# Shaping a minibinder for a winged helix-turn-helix regulator

A tryptophan, bulky and aromatic, sits on a helix of the target, a winged helix-turn-helix transcriptional regulator from Rhodanobacteraceae. The binder facing it has 77 residues and two helices. Every structure and outcome here is computed rather than measured.

Target: MTCAEAVETPLRGRLQFLILNHMVHCYPAHFNASFAALADATRRGVLDQLARGDASITDLADKFEMTLTGMKKHVGVLEMAGLVTTEKVGRVRTCRIGPCRLEEEMEWIARYRQVWDARFEALDGVIDELKRQEKARGRKKRK

Starting binder: SLLELVERLKATADEHGRELGEQARLLRQILEAQAGADPVQIAELFRELSEVLERGERTYQRAVDFAEEAEEELAND

Mutations are always in the binder. Each variant is compared with the reference, the best design so far, which changes only when a variant beats it.

## V6A and L53V

Problem: Val6, on binder helix 1, touches target Leu15, Ile127 and Leu130; Leu53, on helix 2, touches target Leu38. Do V6A and L53V make a weaker binder?

Solution: Not weaker, just about equivalent, as predicted. Ala6 keeps only target Ile127, and Val53 meets target Phe35. Smaller nonpolar side chains seem tolerated here.

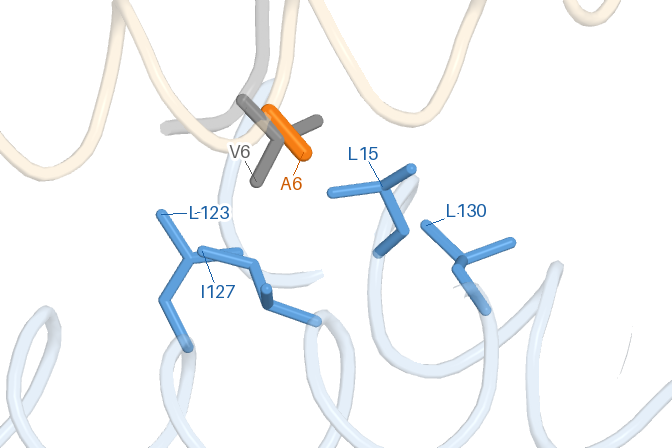
V6A with target Leu15, Ile127 and Leu130, the old side chain gray, the new one orange and target residues blue. These views use one predicted model apiece and draw its polar contacts as dashes; some don't hold up in repeat predictions, and the text doesn't count them.

## L27Y and V64S

Problem: Leu27 (helix 1) rests against target Leu102, Glu105 and Met106, while Val64 (helix 2) grazes target Met23. Is the L27Y, V64S variant going to bind worse?

Solution: No, about equally in the model. The new tyrosine keeps those partners and adds target Ile109, so a ring apparently fits. Ser64 remains marginal.

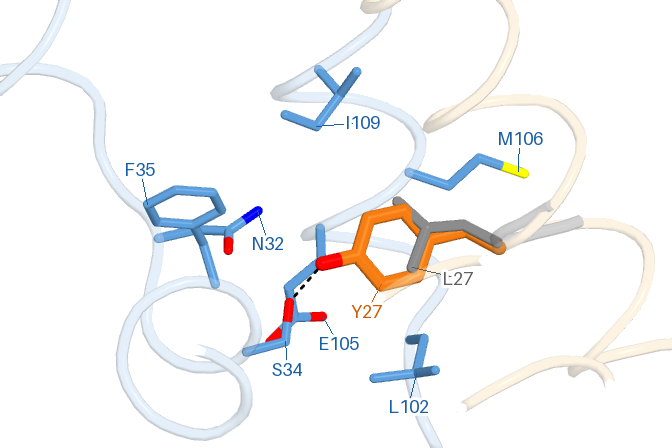
L27Y with target Leu102, Glu105, Met106 and Ile109.

## L49R and E71P

Problem: On helix 2, Leu49 and Glu71 only brush target Leu38 and Leu20, respectively. Gain, loss or no change from L49R with E71P?

Solution: A large predicted loss, with no reliable placement of the binder. Proline may disrupt the helix, or arginine may put charge in a nonpolar spot.

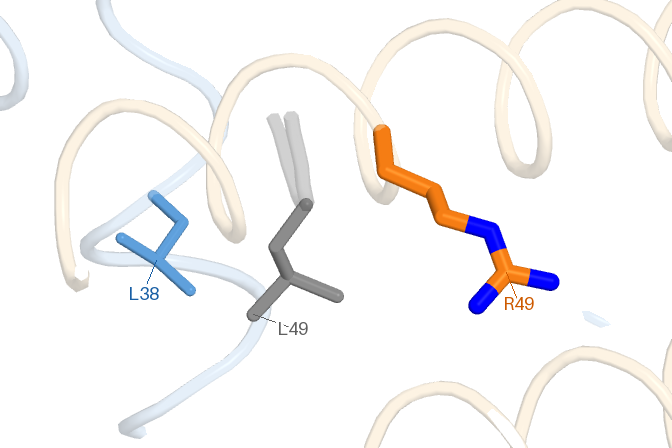
L49R beside target Leu38, with the variant overlaid on the earlier design's pose.

## G17R and E71L

Problem: The backbone of Gly17 (helix 1) hydrogen-bonds to target Arg113; Glu71 (helix 2) hardly reaches target Leu20. Would G17R and E71L help or hurt?

Solution: Hurt, the model says. Arg17 gains a salt bridge to target Asp117 and touches Trp116, while Leu71 meets target Gln16 and Ile19. But the backbone bond disappears and binder Leu20 leaves target Trp116, suggesting crowding.

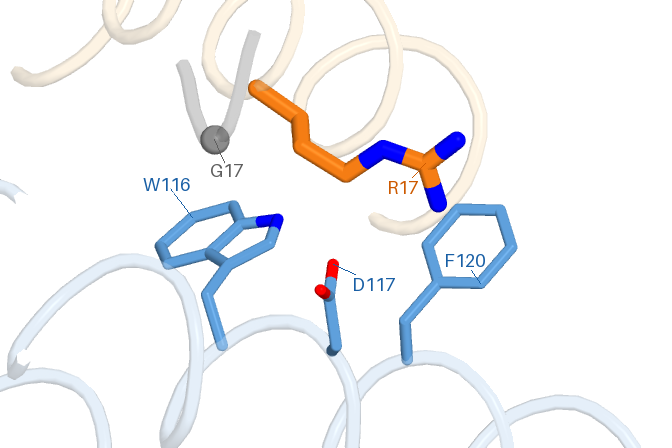
G17R with target Trp116, Asp117 and Phe120.

## V6Q and V64A

Problem: Val6 (helix 1) lies among target Leu15, Ile127 and Leu130; Val64 (helix 2) skims target Met23. If we introduce V6Q and V64A, should the binder improve?

Solution: No, expect a steep decline; no trustworthy complex emerges. Since position 64 tolerates serine, the likelier cause is a polar glutamine in a hydrophobic patch.

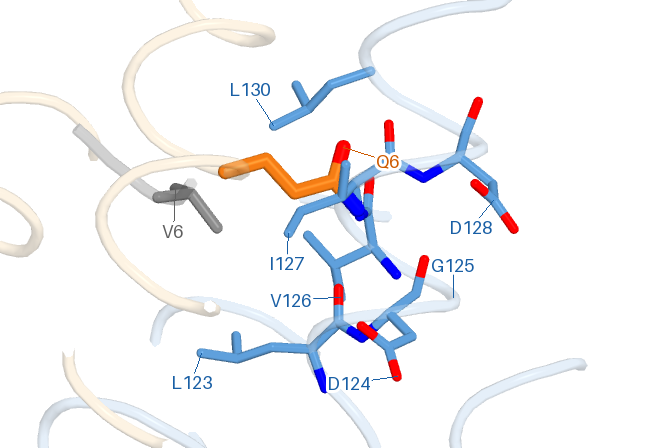
V6Q near target Leu123, Ile127 and Leu130, with the variant overlaid on the earlier design's pose.

## L20W and Y60S

Problem: Leu20 (helix 1) contacts target Tyr27, Tyr112, Arg113 and Trp116; Tyr60 (helix 2) contacts target Cys26 and Trp116. How would L20W and Y60S change the interaction?

Solution: They are predicted to weaken it greatly. Trp20 shifts toward target Phe31, Trp108 and Ile109, and Ser60 touches target Cys26 and Tyr27. Both positions give up target Trp116, a plausible cause.

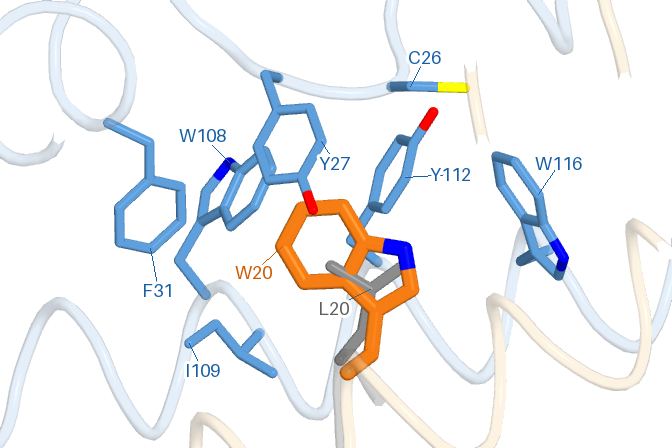
L20W with target Tyr27, Trp108, Tyr112 and Trp116.

## S50G and E71L

Problem: On helix 2, Ser50 leans on target Arg44, and Glu71 grazes target Leu20. Might S50G with E71L weaken binding?

Solution: Not weaker; stronger, in fact, by prediction, and this becomes the reference. Leu71 covers target Gln16, Ile19 and Met23, a largely nonpolar patch suited to leucine. Gly50 makes little contact but may let the helix settle, as binder Tyr60 now hydrogen-bonds to the backbone of target His25. With Leu71 common to both, the earlier loss points toward G17R.

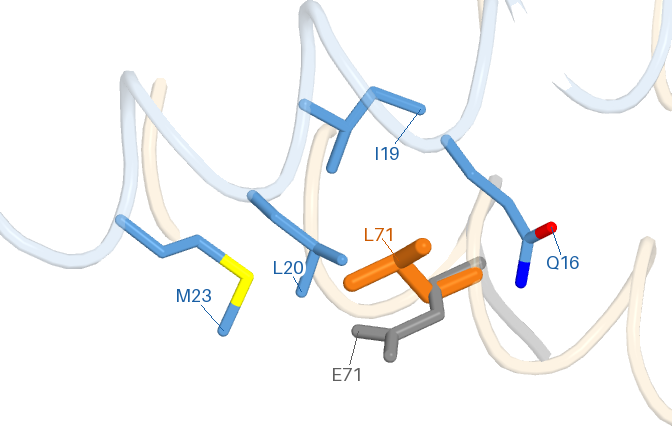
E71L with target Gln16, Ile19 and Met23.

## G50D and L74M

Problem: On helix 2, Gly50 skims target Leu38 and Arg44. Leu74 touches target Arg12, Leu15 and Gln16, its backbone hydrogen-bonding to Arg12. Will the G50D, L74M variant bind worse?

Solution: Yes, far worse in the model. Asp50 forms a salt bridge with target Arg44, but Met74 loses Gln16 and the backbone bond, and contacts elsewhere slip. The charge pair may come at the expense of fit.

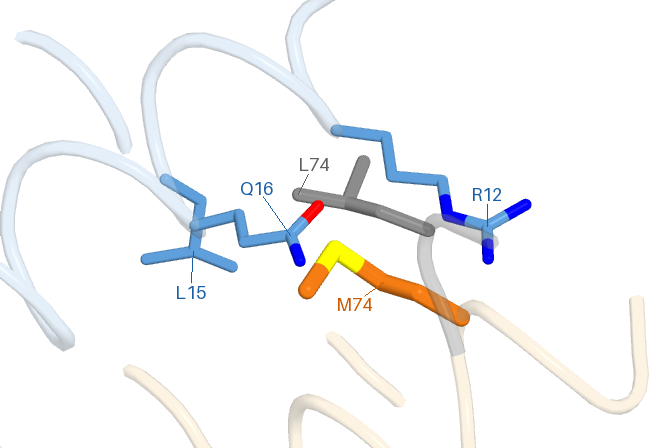
L74M with target Arg12, Leu15 and Gln16.

## L20A and A43L

Problem: Leu20 (helix 1) now touches target Ile109, Tyr112, Arg113 and Trp116; Ala43 (helix 2) brushes target Leu47, Asp48 and Ala51. Gain, loss or no change from L20A with A43L?

Solution: A predicted loss. Ala20 falls short of target Trp116, and nonpolar Leu43 meets only charged target Asp48. Either could contribute, though Trp20 also misses Trp116, hinting that leucine's size suits position 20.

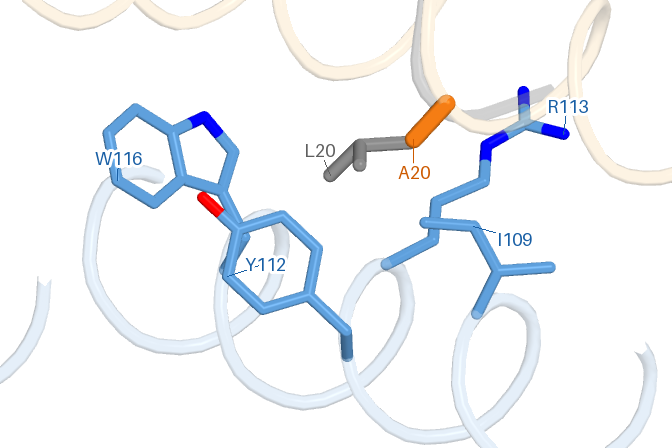
L20A with target Ile109, Tyr112, Arg113 and Trp116.

## G17E and A43V

Problem: Gly17 (helix 1) bonds through its backbone to target Arg113; Ala43 (helix 2) sits loosely by target Leu47, Asp48 and Ala51. Would G17E and A43V help or hurt?

Solution: They are expected to hurt. Glu17 trades the backbone bond for a salt bridge to target Arg113, and Val43 engages its neighbours plus target Ile97. Binder Leu2 and Val6 slide off target Leu15, so added bulk may displace the binder.

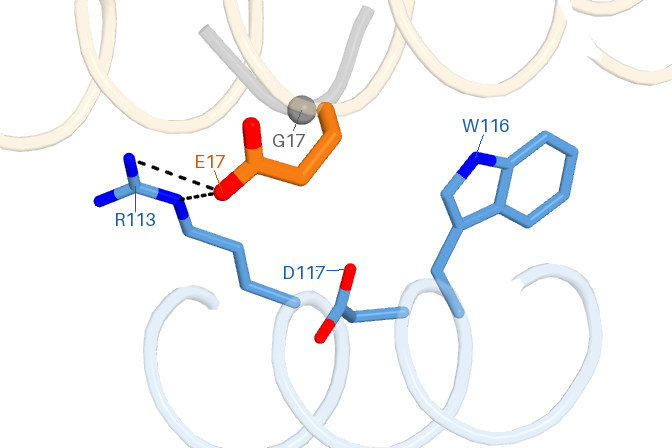
G17E with target Arg113, Trp116 and Asp117.

## H16W and L53A

Problem: His16 (helix 1) touches target Tyr27 and Trp116. Leu53 (helix 2) now touches target Phe35, its backbone hydrogen-bonding to target Tyr27. Should we expect H16W with L53A to improve the binder?

Solution: No, expect a large decline. Trp16 adds target Tyr112, but binder Leu20 and Ala63 lose target Trp116, and Ala53 loses the backbone bond. The larger ring may crowd out its neighbours.

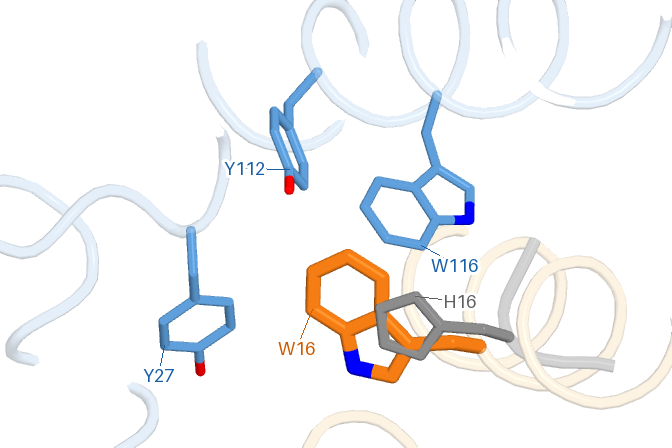
H16W with target Tyr27, Tyr112 and Trp116.

## G21K and A67H

Problem: Gly21 (helix 1) hardly touches target Arg113; Ala67 (helix 2) rests on target Met23. How would G21K and A67H change the interaction?

Solution: They would weaken it, the model suggests. Lys21 lies against target Arg113, where like charges may repel. His67 reaches target Ile19, His22 and Phe120, possibly displacing binder Leu9, which loses that phenylalanine.

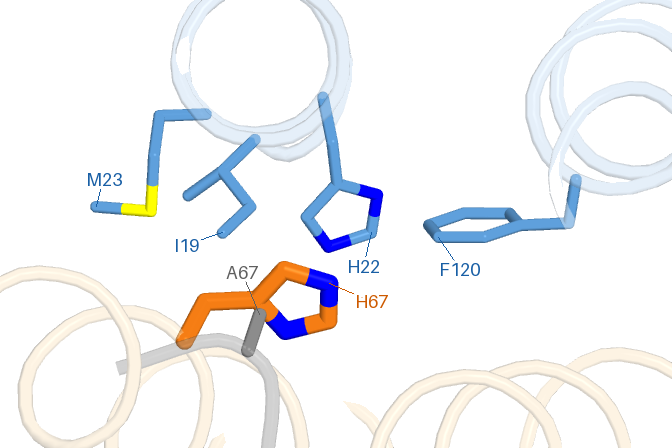
A67H with target Ile19, His22, Met23 and Phe120.

## A13G and F46L

Problem: Ala13 (helix 1) touches target Trp116 and Phe120, with a backbone hydrogen bond to Trp116. Phe46 (helix 2) contacts target Leu38, Leu47, Leu83 and Cys100. Do A13G and F46L make a weaker binder?

Solution: No, a stronger one is predicted, and it becomes the reference. Gly13 keeps only the hydrogen bond, Leu46 keeps only target Leu38, and binder Lys10 gains a bond to the backbone of target Phe120. Trimming may relieve crowding, but the contacts do not readily explain the gain.

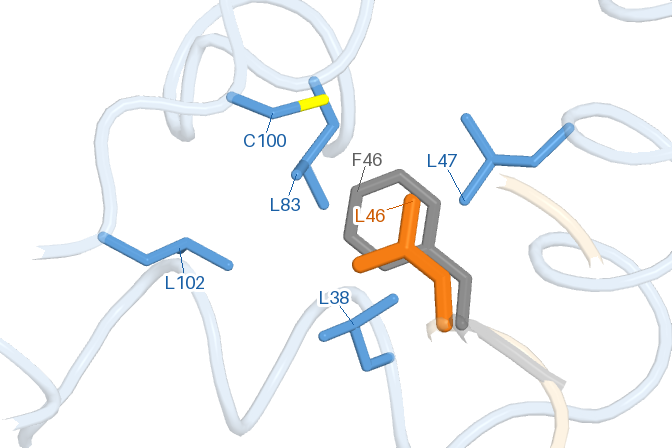
F46L with target Leu38, Leu47, Leu83 and Cys100.

## Q23M and D77Q

Problem: Gln23 (helix 1) now just grazes target Tyr27 and Ile109. Asp77, at the binder's tip, forms a salt bridge with target Arg12. Is the Q23M, D77Q variant going to bind worse?

Solution: No, better in the model, making this the reference. Binder Met23 settles against target Ile109, and Gln77 hydrogen-bonds to target Arg12. Methionine plausibly suits the nonpolar isoleucine, though either mutation could be responsible.

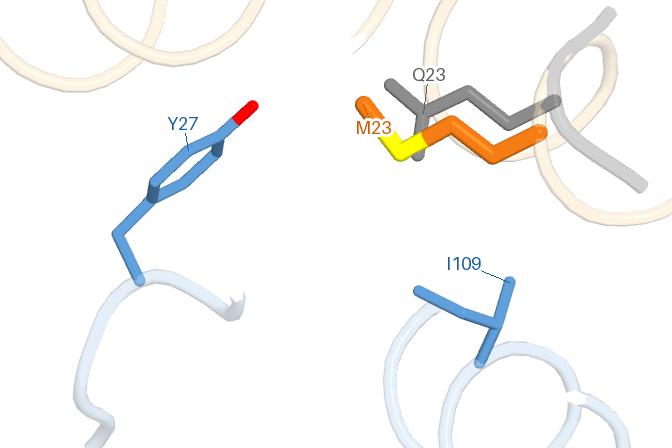
Q23M with target Tyr27 and Ile109.

## L3A and L53T

Problem: Leu3 (helix 1) touches target Leu130, Lys131 and Glu134; Leu53 (helix 2) touches target Phe35 and bonds through its backbone to target Tyr27. Gain, loss or no change from L3A with L53T?

Solution: Essentially no predicted change. Ala3 keeps target Leu130, while Thr53 makes only glancing contacts. Binder Met23 and Leu49 take up target Phe35, perhaps compensating.

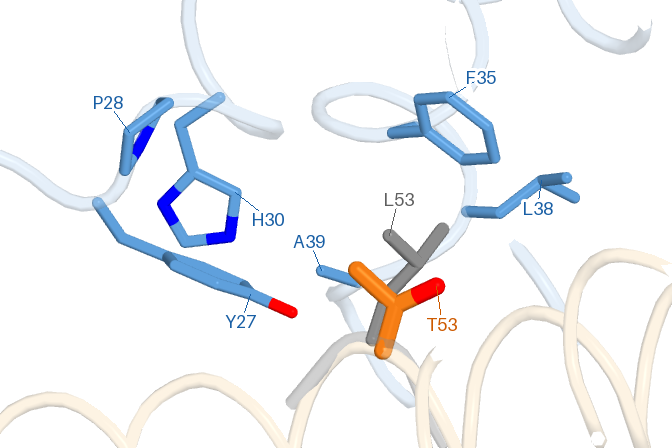
L53T with target Tyr27, His30 and Phe35.

## Q34I and L46F

Problem: Gln34 (helix 1) hydrogen-bonds to the backbone of target Pro99 and Cys100; Leu46 (helix 2) now touches target Leu38 and Leu83. Would Q34I and L46F help or hurt?

Solution: Hurt, and badly, by prediction. Ile34 touches target Cys100, but its side chain cannot hydrogen-bond. Phe46 meets target Leu38 and Leu47. Both the lost bonds and the restored bulk could matter.

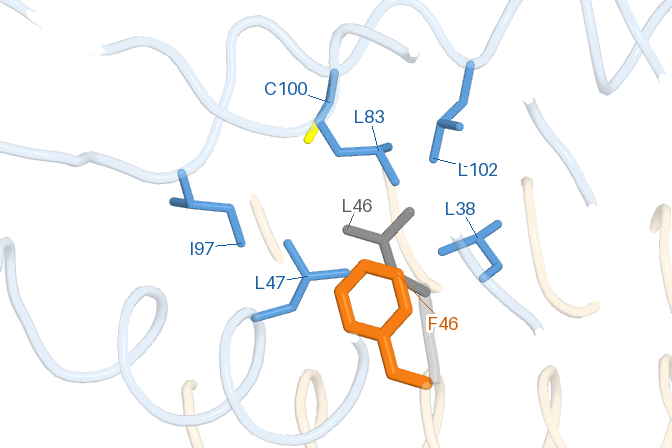
L46F with target Leu38, Leu47 and Leu83.

## H16W and L53A

Problem: In the current reference, His16 (helix 1) still touches target Tyr27 and Trp116, and Leu53 (helix 2) holds target Phe35 and Tyr27. If we introduce H16W and L53A here, should the binder improve?

Solution: No, expect a decline. Trp16 hydrogen-bonds to target Tyr112 but leaves Tyr27, and Ala53 and binder Glu57 lose their backbone bonds to that same Tyr27. Valine and threonine are tolerated at 53, which casts suspicion on Trp16, though alanine may be too small.

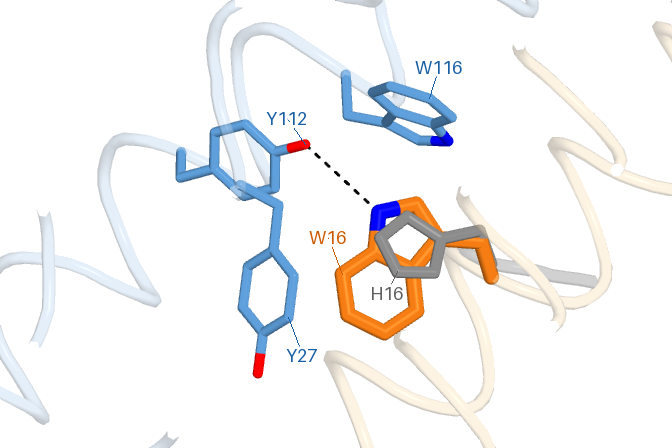
H16W with target Tyr27, Tyr112 and Trp116.

## V6W and G50Y

Problem: Val6 (helix 1) contacts target Leu15, Leu123, Ile127 and Leu130; the backbone of Gly50 (helix 2) now hydrogen-bonds to target Arg44. How would V6W and G50Y change the interaction?

Solution: They are predicted to weaken it. Trp6 adds target Ile19, which binder Leu9 loses. Tyr50 spreads over target Phe35, Leu38, Ala39 and Arg44 but drops the backbone bond. The rings probably displace existing contacts.

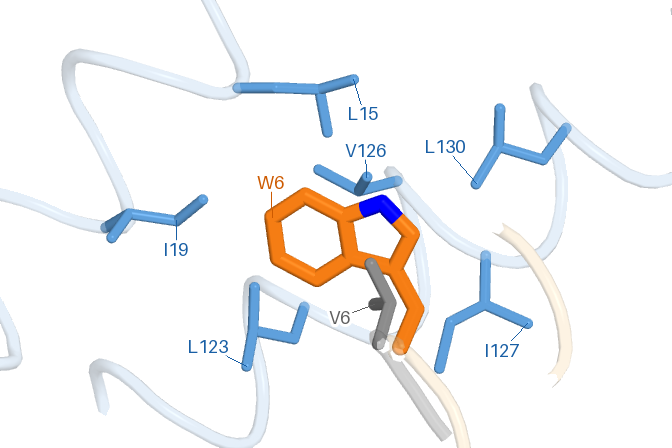
V6W with target Leu15, Ile19, Leu123, Ile127 and Leu130.

## L27R and L46M

Problem: Leu27 (helix 1) nestles among target Phe35, Leu102, Glu105, Met106 and Ile109; Leu46 (helix 2) touches target Leu38 and Leu83. Do L27R and L46M make a weaker binder?

Solution: Yes, much weaker in the model. Arg27 keeps only target Leu102 and Met106, while Met46 adds target Leu47 and Cys100. Charge in a mostly hydrophobic pocket that accepts tyrosine is the likelier cause, though methionine is not cleared.

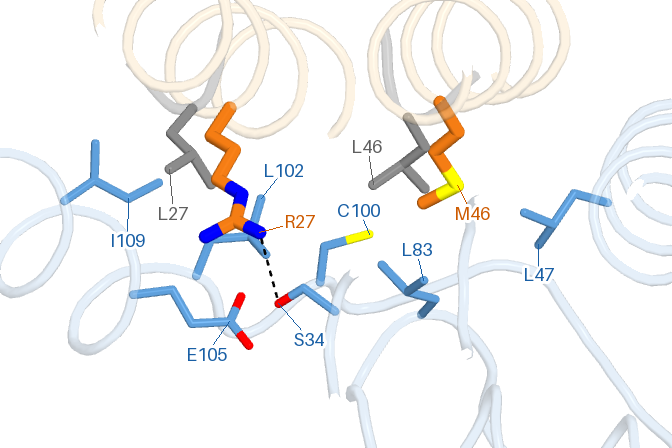
L27R and L46M with target Leu47, Leu83, Leu102, Glu105 and Ile109.

## The resulting design

The best design carries A13G, Q23M, F46L, S50G, E71L and D77Q. It is predicted to bind far better than the start, with a confidently modelled interface.

Final binder: SLLELVERLKATGDEHGRELGEMARLLRQILEAQAGADPVQIAELLRELGEVLERGERTYQRAVDFAEEALEELANQ

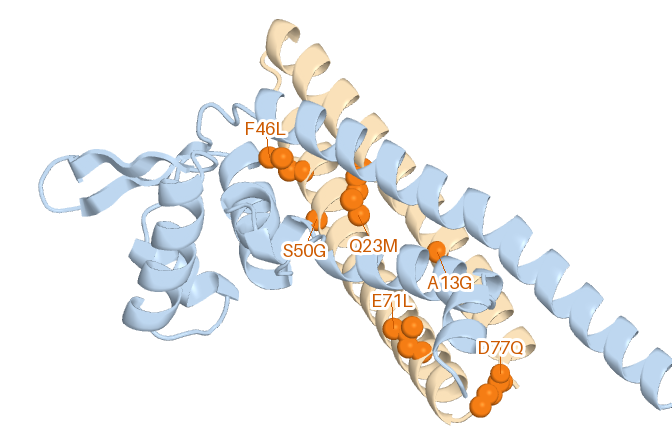
The final complex, target pale blue and binder pale orange, with side chains that differ from the start as orange spheres.

## What this target wants

The predictions favor a close, largely nonpolar fit, although paired mutations leave individual contributions uncertain. Binder His16, Leu20, Tyr60 and Ala63 gather around target Trp116. Position 6 favors a small hydrophobic side chain near target Ile127, and position 27 a leucine or tyrosine against target Leu102 and Met106. Binder Met23, Leu46 and Leu71 cover target Ile109, Leu38 and Ile19, respectively.

Glycine suits binder positions 13, 17 and 50, where the backbone can approach the target. Polar links come from binder Glu7 and Lys10 to target Lys131 and Asp124, from Gln34 to the target's loop backbone, and from Gln77 to target Arg12. Positions 3 and 53 allow some latitude.

The predictions argue against polar or charged side chains at 6 and 27, proline within helix 2, and extra bulk at 16, 17, 43, 50 or 67. They do not reward a new salt bridge or added contacts when the surrounding fit is lost.